The target is a dual specificity protein phosphatase from Salinisphaera hydrothermalis, possibly just one domain of it. The binding site consists mostly of loops, with a short helical stretch, and offers aromatic and charged side chains to a 65-residue minibinder.

Target sequence: MHWRTSITDPLRIDAVDVPGTSAHIGMTLCPGKTYPWGRHGAWHRDLAVDLAVIEHWGAQTLISLIEDHEFETLQVAGLGEAAQARGLTWRHWPIRDRDIPDERFEADWAADIDTIASDLQAGCSLVLHCMGGLGRSGTVAARLLTYFGLPASEAVEHVRAARPGAIETGPQLEYVLSATAIRSVDLRMR

Starting binder: MKIDIYKLSKKQESEAMKIMEEKAKTDPKYAFTKKLMKKGITTERFLEDAMSNVFDEHPELLKLQ

Predicted structure:
């Protein structure tokens, strides 16, 4: 009967530096989650408290990587609306748990990445979350670093140094290691 | 403990499900779990975590063939 709350376990945001900018990419667990079967105790978090931590950390954007049904399984309906009410930009890039980005993710990425990159270059930090803030969040964090010119192996190293256990599965690691930098010349000024 | 849901025998799975069904009558965590399972929206991780809790509380199930 171990309850872990936003008070007993304040939201932890671990971050990597975005090359050539003053921005950071944060990784964290699902803000506000209520989850009955945690390995280290059940979670009963407060969404407002957790979003305040994300806001005070300095995020401009919160990106949710959980799938639509996970908002129900984690009992965080209205997470996006609550984030927006606090002045955060909210984006939803769903990835199946323990899996790699698929064609749905690539469509979301293609639609948003120019804006995301421009914001990061302007020093506007973002936070990624999934269920635990490790697998999917670490994968996307590393992909963003490779987009900014970091070699893939270095991106993995930085993400895992910042958040131990990040990039949880072999397929996720392989996905990141096969990534190629896309914008290195544009990031240095045209 | 950490349960691999793909390695449970049919008997282990069946007995664990009976326990979850009975507990769902009085315990909100199990009632919620039953609701999600009925809707077909549980993740592999959710099922593993739920089953691990059942086997923690009922270690005798580990001996079923």
């Amino acid at each position: 009967m171990h309850w872990r709350t936003s008070i007993t376990d304040p939201l932890r945001i671990d971050a990597v530096d975005v090359p050539g900018t003053s921005a950071h990419i944060g990784m964290t667990l699902c803000p506000g989650k209520t989850y009955p079967w945690g390995r280290h105790g059940a979670w009963h978090r407060d969404l407002a408290v957790d979003l305040a931590v994300i806001e005070h950390w300095g995020a401009q954007t919160l990106i949710s990587l959980i799938e639509d049904h996970e908002f129900e399984t984690l009992q965080v309906a209205g997470l996006g609306e609550a984030a927006q009410a606090r002045g955060l930009t909210w984006r939803h890039w769903p990835i199946r748990d323990r899996d790699i980005p698929d064609e749905r993710f690539e469509a979301d990425w293609a639609a948003d990445i120019d804006t995301i990159a421009s914001d990061l270059q302007a020093g506007c930090s973002l936070v990624l979350h999934c269920m635990g803030g490790l697998g999917r969040s670490g994968t996307v964090a590393a992909r963003l670093l490779t987009y900014f010119g970091l070699p893939a192996s270095e991106a993995v190293e930085h993400v895992r140094a910042a958040r131990p256990g990040a990039i949880e599965t072999g397929p996720q690691l392989e996905y990141v290691l096969s990534a190629t930098a896309i914008r290195s010349v544009d990031l240095r000024m045209r | 403990m950490k349960i691999d849901i793909y390695k449970l025998s049919k008997k282990q799975e069946s007995e664990a499900m009976k326990i979850m069904e009975e507990k769902a009558k009085t315990d909100p965590k199990y009632a919620f779990t039953k609701k999600l399972m009925k809707k077909g929206i549980t993740t592999e991780r959710f099922l593993e975590d739920a089953m691990s809790n059942v086997f923690d509380e009922h270690p005798e199930l580990l001996k079923l063939q």

Every structure and outcome here is a model's prediction, not an experimental measurement. Mutations are always in the binder, and the residues it touches are the target's.

Does F32L strengthen or weaken the complex? F32, in the binder's second helix, rests against the target's T73 and Q75. The mutation is predicted to weaken it, so the starting design remains the current lead. Leucine touches P36 instead, and the binder's R45 loses its salt bridge to the target's E168. The smaller side chain may let the interface shift.

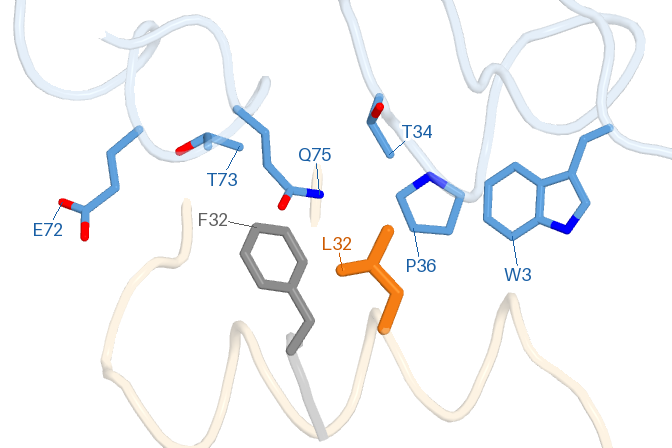
F32L near the target's P36, T73 and Q75, with the old side chain gray, the new one orange and target residues blue. In every panel, a dashed line is a polar contact in that particular model; the text goes by what most predictions agree on, which may be fewer bonds.

Does N53G tend to improve or spoil binding? N53, in the third helix, lies against the target's W37. Predicted binding improves, and this becomes the current lead. Glycine only grazes W37, so the contacts do not explain the gain.

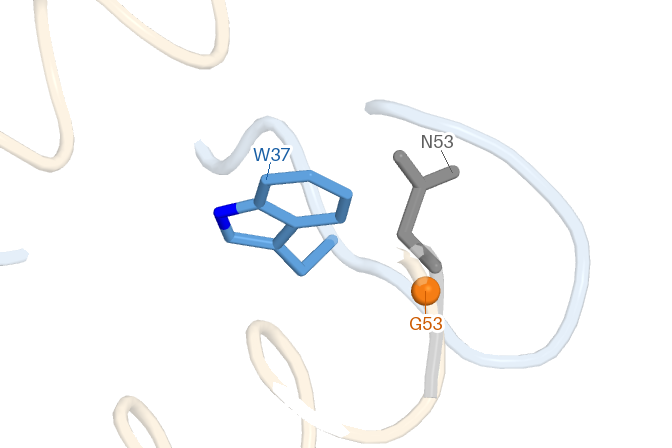
N53G beside the target's W37.

What is the impact of F32L in this new background, where F32 touches the target's P36 and Q75? Computed binding strength decreases, and the mutation is dropped. Leucine keeps only P36, while the binder's F46 loses W37, again suggesting looser packing.

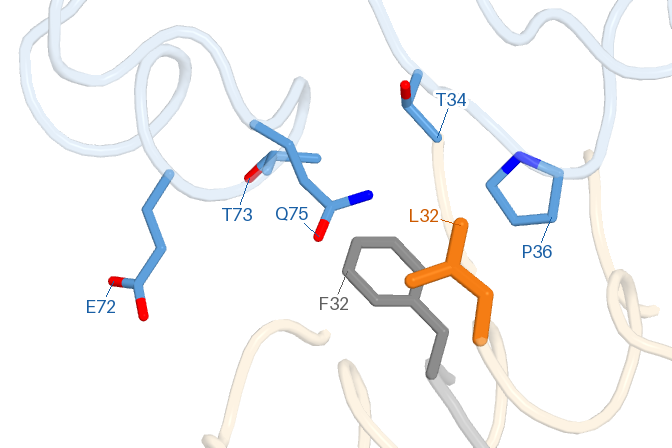
F32L near the target's P36 and Q75.

Is a variant combining F32L, A50F and S52L stronger or weaker than the current lead? F32 touches P36 and Q75, A50 touches W37, and S52 has no lasting target contact. It is predicted to be stronger, and all three mutations carry forward. L32 touches P36, F50 meets W37, and L52 has no stable partner. A larger aromatic surface against tryptophan could help, but this trial cannot apportion credit.

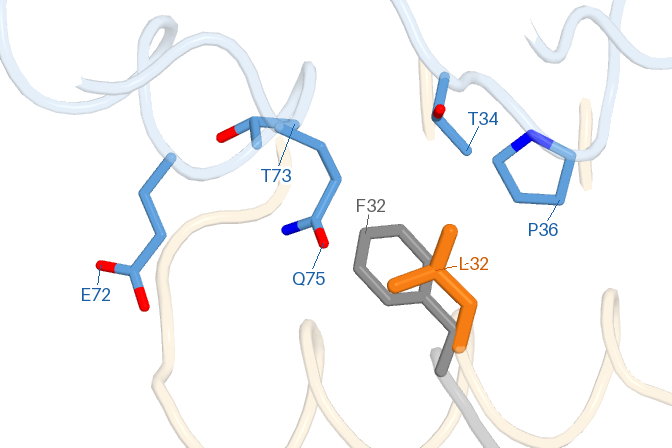
F32L near the target's P36, T73 and Q75.

Does the binder hold more tightly with F50M, which replaces the third-helix ring lying against W37? No, modelled binding is weaker, and F50 stays. Methionine still reaches W37, and the binder's V54 joins it, but a flexible chain probably matches the flat indole less well than a ring does.

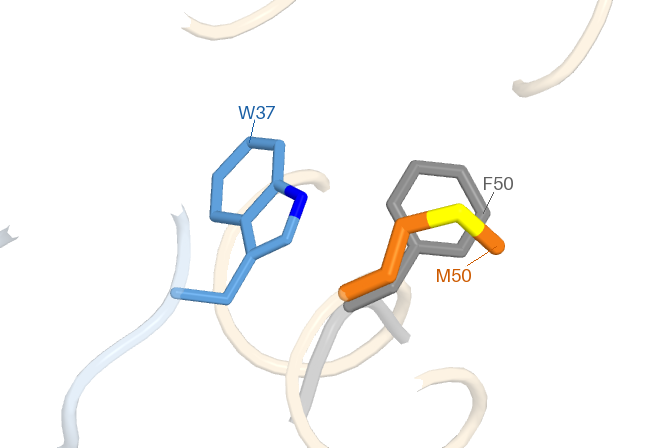
F50M beside the target's W37.

What comes of E44D with G53N? Both sit in the third helix, where E44 brushes the target's R98 and G53 skims W37. The prediction is an improvement, making this the current lead. D44 has no regular partner, N53 regains W37, and the binder's L32 adds Q75. Since removing N53 helped earlier, either its value depends on its neighbors or D44 supplies the gain.

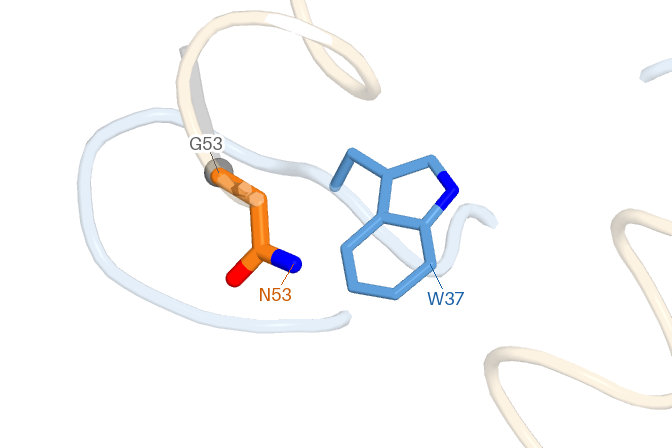
G53N beside the target's W37.

Do K39H, D49M and F50I together strengthen or weaken the complex? The binder's K39 forms a salt bridge with E72, D49 hydrogen-bonds to Y35 and touches W37, and F50 lies against W37. They are predicted to weaken it greatly and are discarded. The variant cannot be placed reliably on the target. Removing two charges and a ring offers several possible causes.

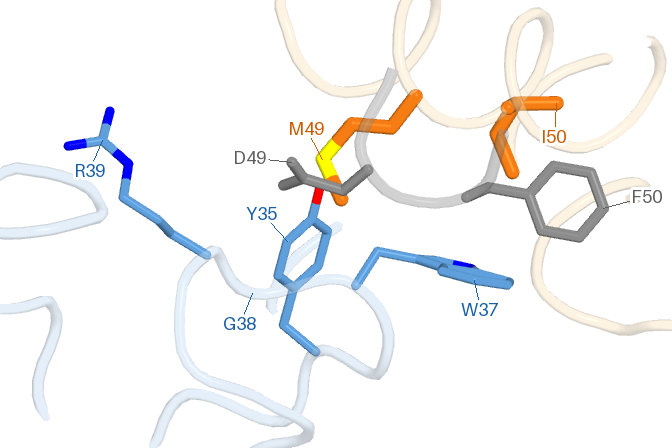
D49M and F50I near the target's Y35, W37 and R39.

Would L32I with T33V improve or spoil binding? In the second helix, L32 touches P36 and Q75, and T33 hydrogen-bonds to W37. Predicted binding suffers badly, so neither is kept. I32 touches W3 and P36, V33 touches P36 and W37, and the binder's F46 loses W37. Valine's missing hydroxyl is a plausible cause, though isoleucine may contribute.

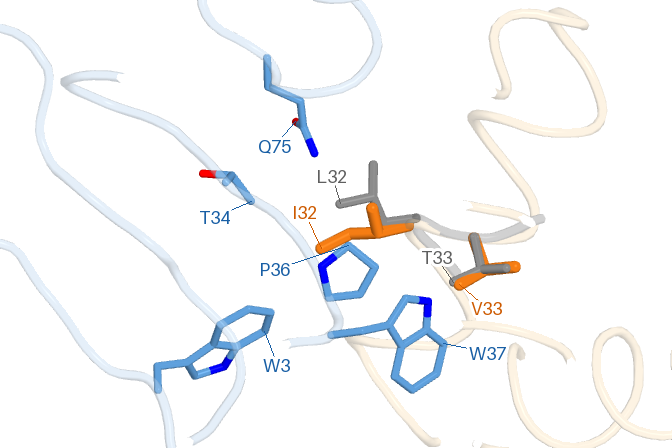
L32I and T33V near the target's W3, P36 and W37.

How do L36D, I41M and F50I affect binding strength? L36 touches T73, the loop residue I41 touches E72 and makes a backbone hydrogen bond to T73, and F50 meets W37. Computed strength falls sharply, and the current lead stands. No trustworthy binding arrangement emerges. Aspartate near the acidic E72 could be unfavorable, but so could either other mutation.

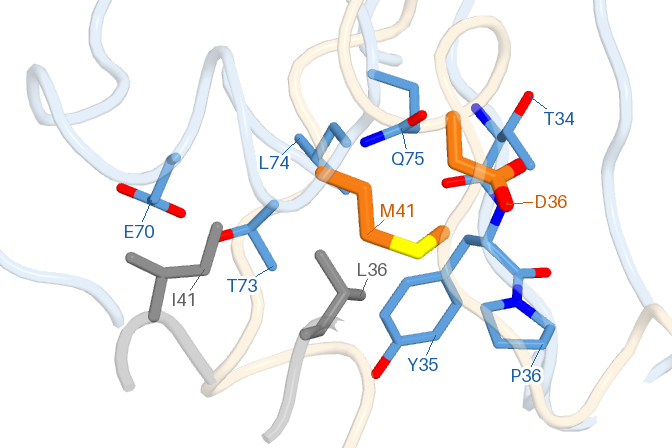
I41M and L36D near the target's E70, T73 and Q75, with the variant laid onto the earlier design's pose.

Is the P28A, K29Q, F46L variant a stronger or weaker binder? P28 touches M1, K29 spans W3, P36, W37 and A42, and F46 rests on Y35, P36 and W37. It is modelled as much weaker and set aside. A28 adds W3 and Q29 hydrogen-bonds to the P36 backbone, but L46 retains only Y35, and the binder's K39 loses its salt bridge. The new contacts may not repay those losses.

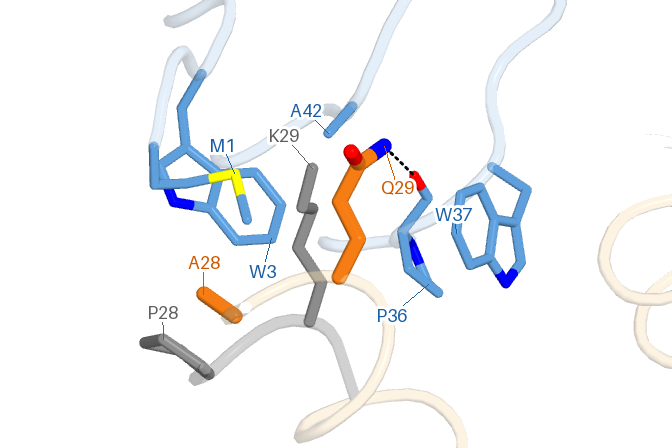
K29Q and P28A near the target's M1, W3, P36 and W37.

Does Y30W, at a second-helix position that touches W37, give tighter binding? No, predicted binding is far weaker, and Y30 stays. The new tryptophan still meets W37, but the binder's P28 loses M1 and its D49 packs less well with Y35. The bulkier ring may push the surfaces out of register.

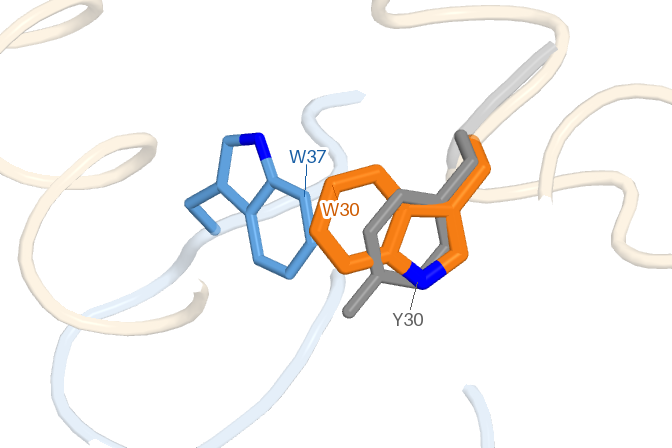
Y30W beside the target's W37.

What is the outcome of D49E? This third-helix aspartate hydrogen-bonds to Y35 and lies against Y35 and W37. A large reduction in binding is predicted, so D49 remains. Glutamate makes the same contacts, which leaves the drop unexplained, although its extra length could strain the fit.

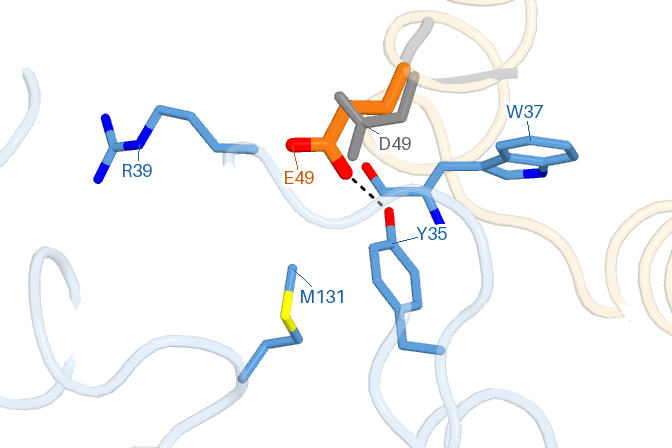
D49E near the target's Y35, W37 and R39.

Does D49L, replacing that same partner of Y35 and W37, strengthen or weaken the complex? The modelled complex weakens greatly, and the mutation is dropped. Leucine keeps W37 but loses Y35, including the hydrogen bond. Taken with D49E, this suggests the position needs both polarity and a short reach.

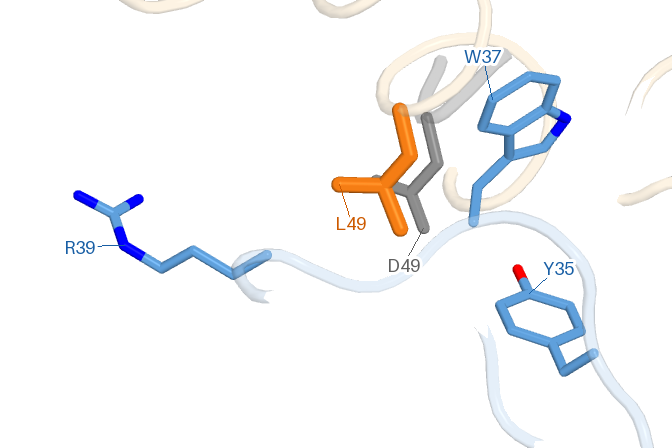
D49L near the target's Y35 and W37.

Do T43V and D49M improve or spoil binding? T43, in a binder loop, lightly touches H69 and E70, while D49 bonds to Y35. They are predicted to spoil it severely, and neither is retained. The binder's placement becomes uncertain. Losing D49 fits the preceding trials, though T43V is not tested alone.

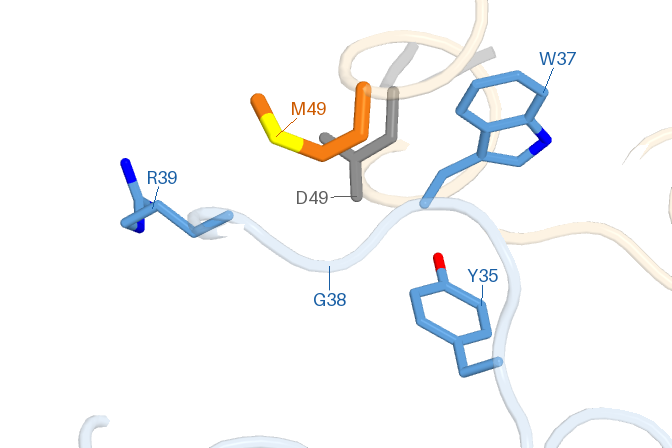
D49M near the target's Y35, W37 and R39.

What impact do F46L, E48D and L52S have? Along the third helix, F46 touches Y35, P36 and W37, E48 pairs with R98, and L52 grazes the target's R39. Expected binding strength drops steeply, leaving the current lead unchanged. D48 preserves the salt bridge, S52 has no settled contact, and the binder's R45 nears the like-charged R136. L46 again keeps only Y35, so the missing ring is a suspect.

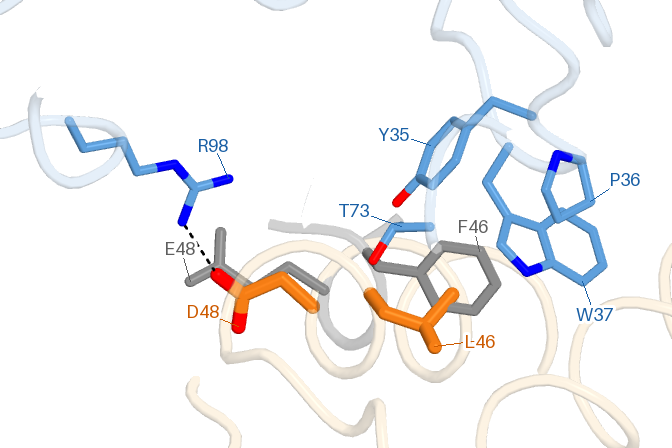
F46L and E48D near the target's Y35, P36, W37 and R98.

Is the K29R, F50A variant stronger or weaker than the current lead? K29 touches W3, P36, W37 and A42, and F50 touches W37. It is predicted to be far weaker and is discarded. R29 keeps only P36 and W37, A50 still meets W37, and the binder's L32 shifts toward E72 and T73. Less coverage of W37 would agree with F50M, but arginine may share responsibility.

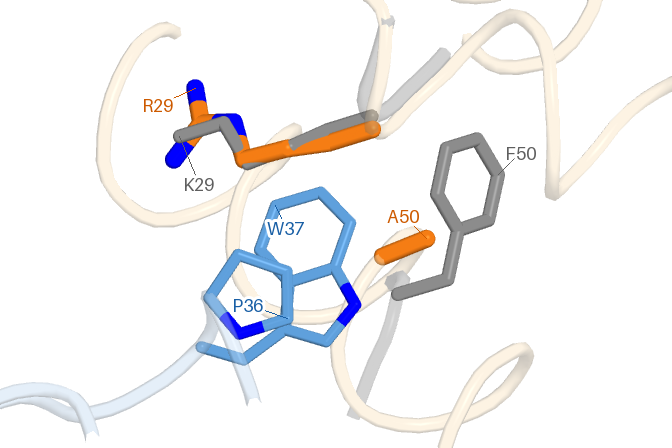
K29R and F50A near the target's P36 and W37, with the old binder laid onto the new pose.

The best design overall comes from the sixth trial and differs from the start by F32L, E44D, A50F and S52L. Its predicted binding is far better, and its interface is modelled with confidence.

Final binder: MKIDIYKLSKKQESEAMKIMEEKAKTDPKYALTKKLMKKGITTDRFLEDFMLNVFDEHPELLKLQ

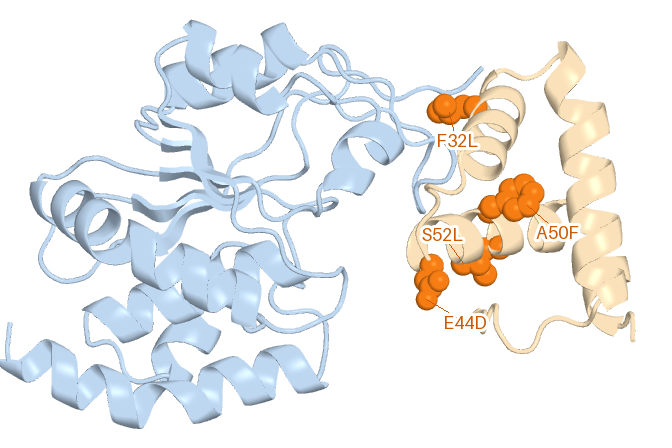
The whole final complex, with the target pale blue, the binder pale orange and side chains that differ from the start as orange spheres.

The predictions favor a binder that closely surrounds the target's Y35, P36 and W37. Single mutations support tyrosine over tryptophan at binder position 30, a short aspartate at 49 bonding to Y35, and phenylalanine over methionine at 50. Combined mutations suggest, less firmly, lysine at 29, a hydroxyl at 33 and an aromatic ring at 46.

Around that center, the binder's nonpolar L36 and I41 meet the target's T73 and E72. Complementary charges pair the binder's K39 with E72, its R45 with D97 and E168, and its E48 with R98, though none is tested alone. Positions 32 and 53 appear to depend on context. The predictions argue against enlarging Y30, lengthening D49 or making it nonpolar, and giving up the aromatic rings beside W37.